A phenylalanine juts from a greasy helix in the target, a DUF3617 family protein from Agrobacterium. Around it lie exposed strand edges and several positively charged side chains, all facing a 94-residue minibinder.

Target sequence: MGYLKTTVAVAAFSLVFVGTFASANEDSILGTWRGKYAESCKAVEDVTTEHFIKIGKNKTIGYEGECDVIRQTKKQGVHELQILCEAEGETVRDTLKIKVFSRDQISINGETYDRCK

Starting binder: SEELVKEAKEEIKENYGDEIVKMKFEVYESGDIILHVFVFVLKDGSIYVVLVDDKSGETVTIPNGYVEVDNENLEEEMEEKAEKAAKEYIEENQ

Backbone model:
């Protein structure tokens, strides 16, 4: 019985995700991040400081509200998020340039943030 | 490369793994560009495309709206979103 080779213009695998939990990814930017002027992560949790950002799967949340993440680019520990934020009835596009220093420390547009929790 | 694909898959599992209900993997080639593409759907119906440029090492994650998880055409929608994202990336980088 011979094998038939099929040439496909687009090679597609159907991948059934079989969950094995990998080790923590040191390059992940997801989470709650305290800026240098925030006294503590408790102040971030209680929203008694302006100096924080929460980075989620498809949104960021800061003091002035939340923005939609419409694109994330990553190369060698450097991330770039394109976000859409609503301000005063307008949608404003912005870019967050994020460098990952460690699991618990990043910079966003040149300012250092520390991970909460 | 296999390392880049492995790293991207691990990151997807880290960031989304508990919520993923379906994932597909595709490869697109045009000229010198080889893209490894993951498209996946979460429990809430949100859908994401992750592109891995084999040559540059760049990874791009694109939230791509919502789909009906129980739709019989779901795989076709996923493939269409993956193909659209791949074509746009290739056009931008050739």

Every structure and binding effect described here comes from computation, not measurement. Each variant edits the incumbent, the best design so far, and is compared with it. Residues are the binder's unless marked as the target's.

## E19Q and V27L

E19, in the first helix, grazes target K57, while V27, in the first strand, hydrogen-bonds backbone to backbone with target A11. What do E19Q and V27L do?

Prediction: The rank holds about level, and the incumbent stays. The binder shifts, leaving Q19 without a lasting contact and L27 brushing target L4.

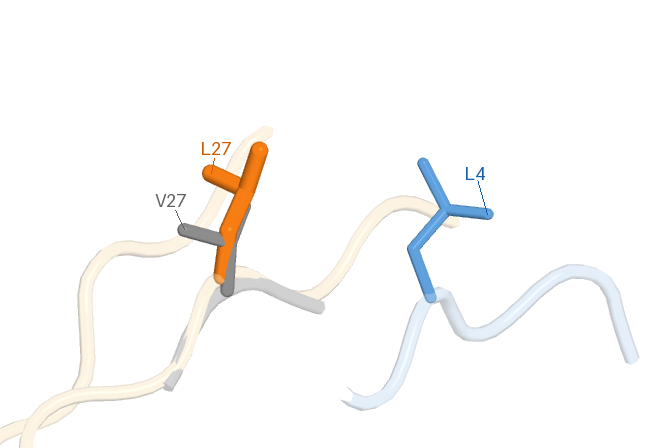
V27L near target L4, with the old binder overlaid on the new pose (old side chain gray, new orange, target residues blue). Throughout, dashed lines are the polar contacts of just the one model drawn; the text goes by what most predictions agree on, which may be fewer bonds.

## L42E

L42, in the second strand, has no lasting target contact. How does L42E fare?

Prediction: It ranks better and becomes the incumbent. E42 forms a salt bridge with target K57, so the gain probably comes from giving that lysine an oppositely charged partner.

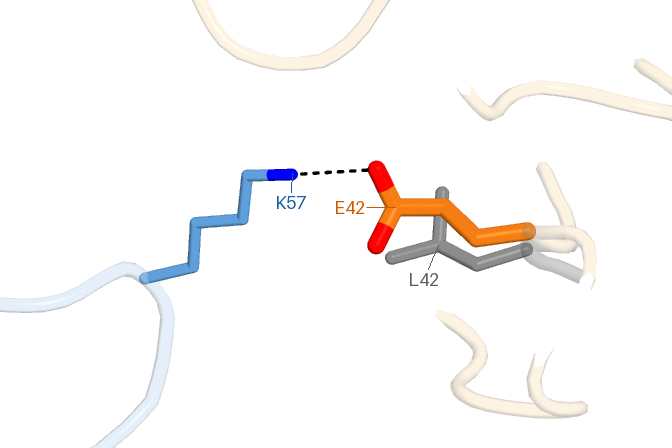
L42E beside target K57.

## E42K and T59A

E42 holds that salt bridge, and the backbone of T59, in the fourth strand, bonds to target K74. What follows from E42K with T59A?

Prediction: The variant ranks far worse and is dropped. No reliable binding arrangement emerges. K42 plausibly repels target K57, and alanine may weaken the strand, but the effects cannot be separated.

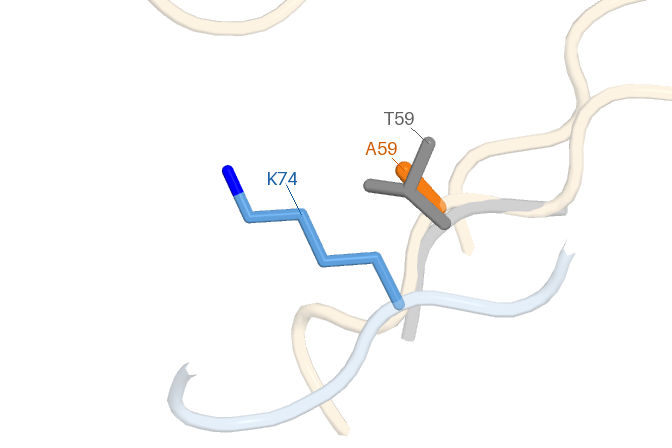
T59A near target K74, with the variant overlaid on the earlier design's pose.

## Y16F and E42L

Y16, in the first helix, rests against target K57, the partner of E42. How do Y16F and E42L compare?

Prediction: Predicted affinity falls, so neither is kept. The binder shifts and F16 still meets the lysine, but L42 does not. E19 takes up a salt bridge with target K57, apparently without making up the loss.

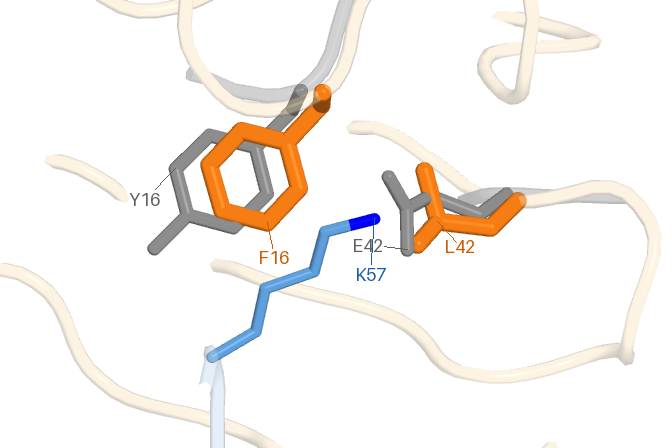
Y16F and E42L around target K57.

## E11A

E11, in the first helix, forms a salt bridge with target K74. Does E11A matter?

Prediction: Predicted affinity hardly moves, and E11 stays. The binder repositions, with A11 skimming target N25. This salt bridge seems dispensable.

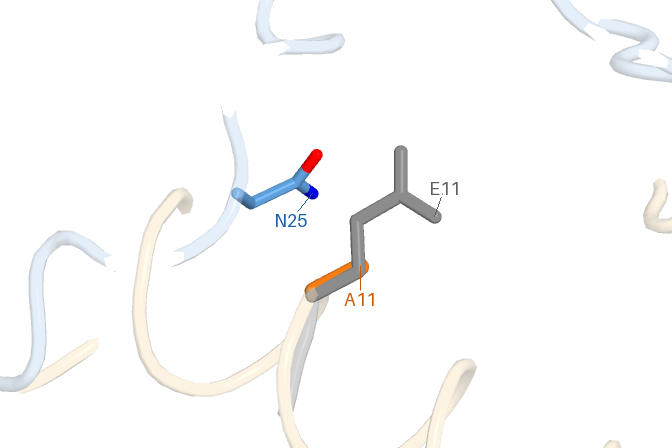
E11A near target N25, with the old binder overlaid on the new pose.

## E92D

E92, in the second helix, pairs with target R71. What happens when E92D shortens it?

Prediction: The ranking is much the same, so the incumbent remains. The binder shifts and D92 loses the pairing, suggesting that this bridge also contributes little.

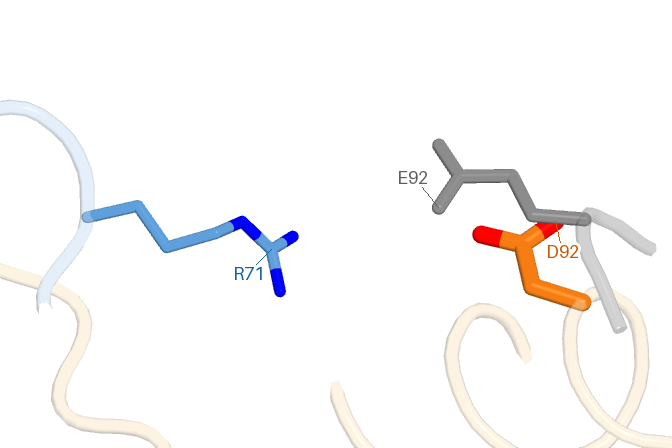
E92D near target R71.

## K9Y and E14F

In the first helix, K9 has no regular partner, while E14 touches target A24 and N25 and hydrogen-bonds to the latter's backbone. What comes of K9Y and E14F?

Prediction: The pair is predicted to boost binding and is carried forward. Y9 grazes target V10, and F14 lies against target N25 and S28. M23 and E26 gain contacts with target V10 and T7, respectively. The rings may cover more surface, though neither can be credited alone.

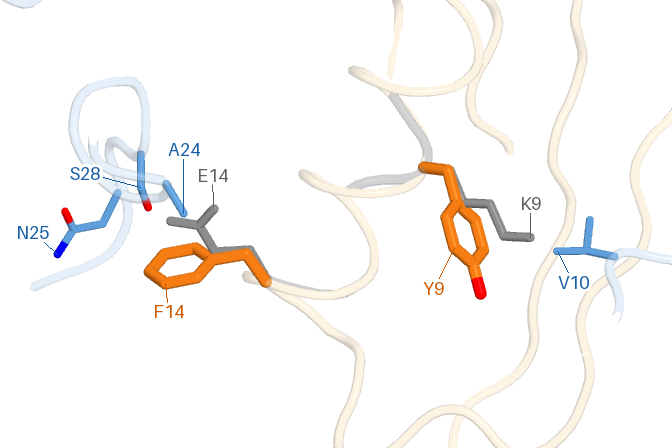
E14F and K9Y with target V10, A24, N25 and S28, the old binder overlaid on the new pose.

## E42L and D70N

E42 both leans on target K57 and pairs with its charge, whereas D70, in a loop, has no lasting contact. What is the effect of E42L with D70N?

Prediction: The predicted effect is negative, and both are discarded. Neither new residue engages the target, and Y48 loses a hydrogen bond to target N58. E19 again bridges to target K57. Two setbacks sharing E42L point to the glutamate's removal as the likely cause.

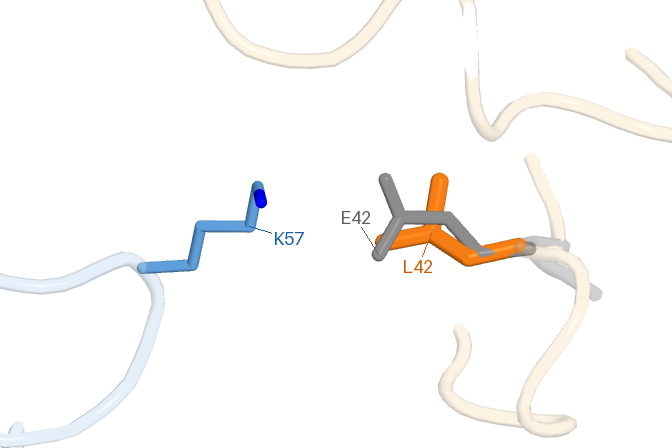
E42L near target K57.

## E19D and Y28W

E19 only grazes target K57, and Y28, in the first strand, lies against target Y3 and K5. How do E19D and Y28W fare?

Prediction: Predicted affinity rises, giving a new incumbent. D19 forms a salt bridge with target K57, and W28 keeps both of the tyrosine's partners. V5 and F25 gain contact with target F13, and K6 with target T20, while the E26 contact with target T7 and an E79 bridge to target K5 disappear. A second acid at target K57, the broader ring, or both may be responsible.

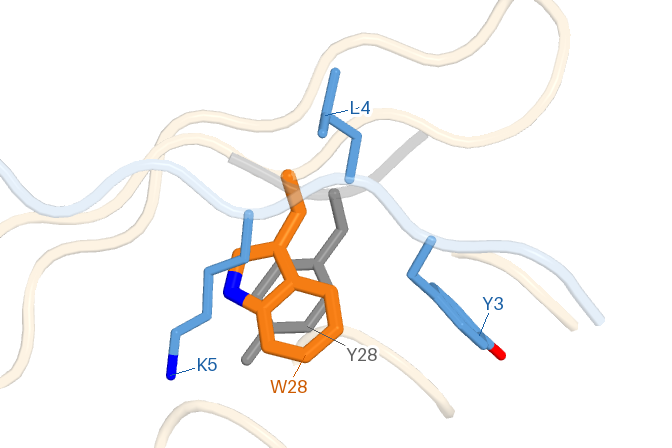
Y28W with target Y3, L4 and K5.

## E7M and E10P

In the first helix, E7 has no settled contact, and E10 brushes target T20 and F21. What do E7M and E10P bring?

Prediction: They are predicted to diminish binding and are not kept. Neither engages the target, and K6 loses target F17 and T20, despite new contacts elsewhere with target F13 and K5. Proline lacks the backbone hydrogen a helix needs, so it may distort this stretch.

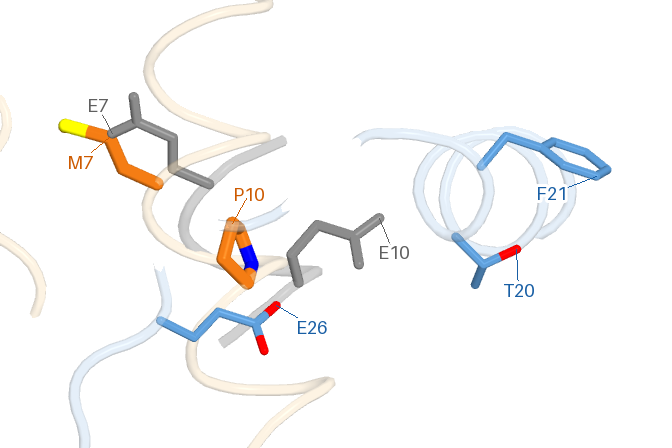
E10P and E7M with target T20, F21 and E26.

## E10M and E42D

E10 lightly touches target T20 and F21, and E42 bridges to target K57. What about E10M with E42D?

Prediction: This variant ranks worse, leaving the incumbent in place. M10 settles against target F21, but D42 loses the lysine and Y48 loses its bond to target N58. Aspartate is probably too short here, although E10M may share the blame.

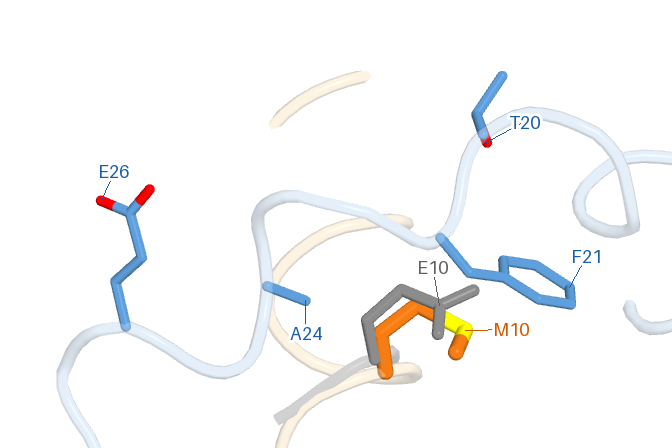
E10M with target T20, F21, A24 and E26.

## Y66N

Y66, in a loop, just reaches target N58. What does Y66N change?

Prediction: The predicted effect is neutral, and Y66 stays. N66 makes no lasting contact, and the Y48 bond to target N58 vanishes, so losing that bond need not be costly.

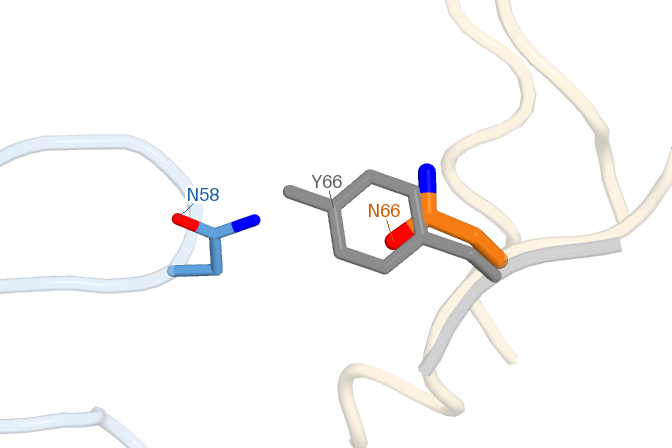
Y66N near target N58.

## K6M

K6, in the first helix, lies along target F17 and T20. How does K6M compare?

Prediction: The two designs rank about equally, and K6 is retained. M6 keeps the contact with target F17, suggesting that a long carbon chain matters more here than charge.

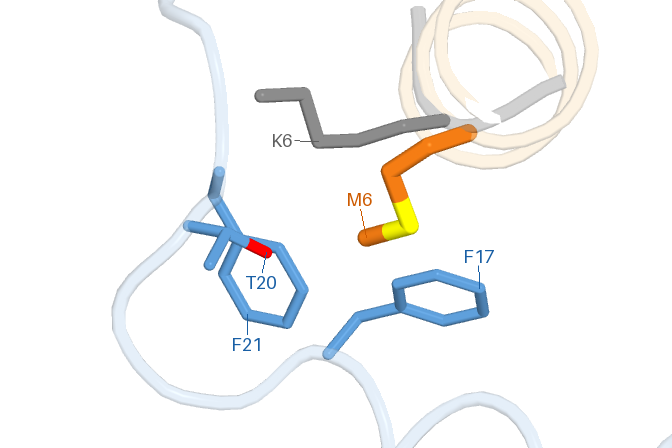
K6M with target F17, T20 and F21.

## S30G

S30, in the first strand, hydrogen-bonds to the backbone of target G2 and touches target Y3. What follows from S30G?

Prediction: Predicted affinity is essentially unchanged, and the edit is set aside. G30 only skims target G2, so the serine's contacts appear to add little.

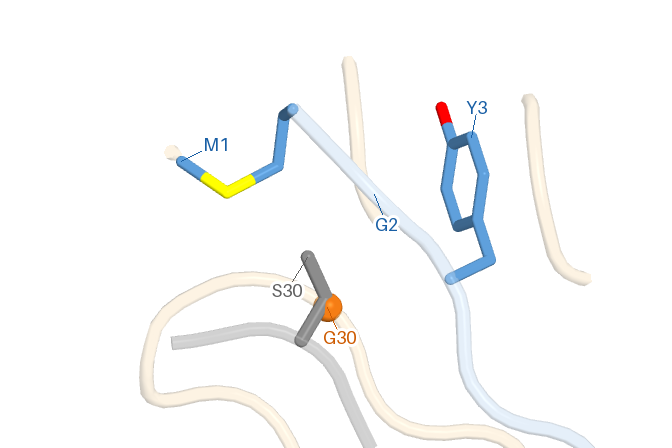
S30G with target M1, G2 and Y3.

## Y48W

Y48, in the third strand, rests on target K57 and hydrogen-bonds to target N58. How does Y48W fare?

Prediction: It ranks worse, so tyrosine stays. W48 touches both residues but makes no hydrogen bond. E42 no longer nestles against target K57, and P63 loses target N58. Since the bond was lost harmlessly with Y66N, crowding by the larger ring seems the likelier cause.

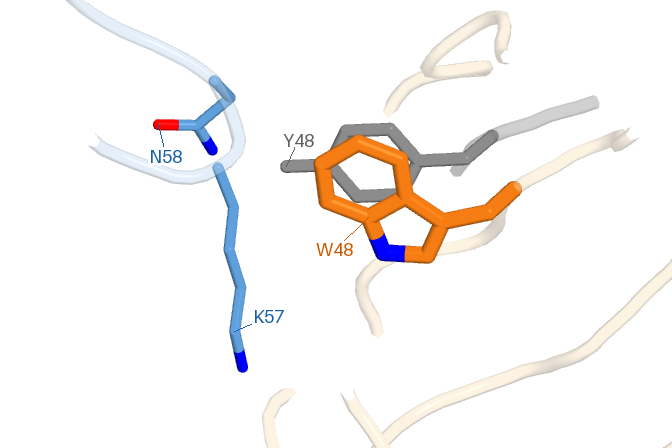
Y48W with target K57 and N58.

## T61I and Y89I

T61, in the fourth strand, shares a backbone hydrogen bond with target Q72, and Y89, in the second helix, grazes target R71. What do T61I and Y89I do?

Prediction: The ranking barely changes, and the incumbent stands. I61 keeps the backbone bond and adds side-chain contact with target Q72, while I89 still grazes target R71. Both threonine and isoleucine suit strands, which may explain the tolerance.

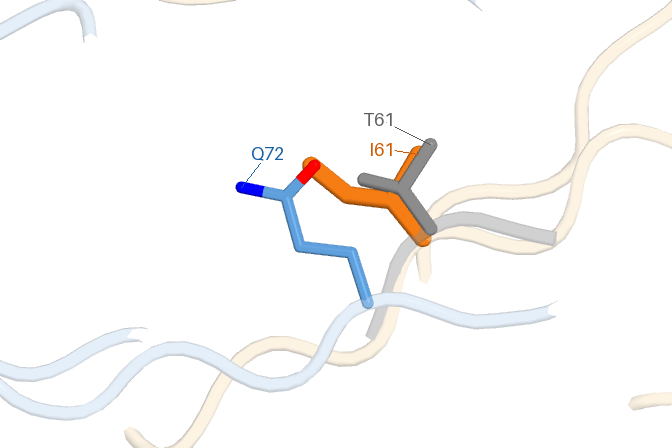
T61I beside target Q72.

## What the target wants

The best design carries K9Y, E14F, E19D, Y28W and L42E. It ranks far better than the start, and its interface is predicted with confidence.

Final binder: SEELVKEAYEEIKFNYGDDIVKMKFEVWESGDIILHVFVFVEKDGSIYVVLVDDKSGETVTIPNGYVEVDNENLEEEMEEKAEKAAKEYIEENQ

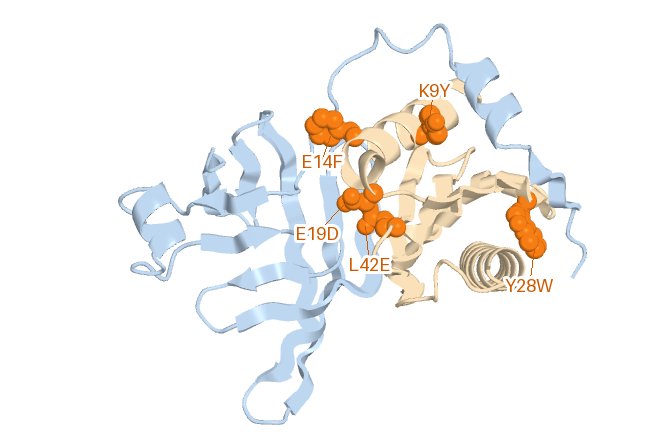
The final complex, with the target pale blue, the binder pale orange and side chains that differ from the start as orange spheres.

The predictions most clearly favor surrounding target K57 with acids and moderately sized rings: glutamate at 42, with D19, Y16 and Y48 alongside. They also favor nonpolar cover for target F13, supplied by V5, Y9, F25 and F38, with F14 against target S28 and W28 against target Y3 and K5. D19, Y9, F14 and W28 arrived in pairs, so their individual worth is uncertain.

Backbone pairing holds two strand edges in the model: F25, V27 and E29 meet target V8, T6 and L4, while T59 and T61 meet target K74 and Q72. Strand-friendly residues should suit these positions. Positions 6, 11, 30, 66 and 92 each tolerate the edit tried.

The predictions argue against tryptophan at 48 and, from paired edits, against proline at 10 and leucine, aspartate or lysine at 42.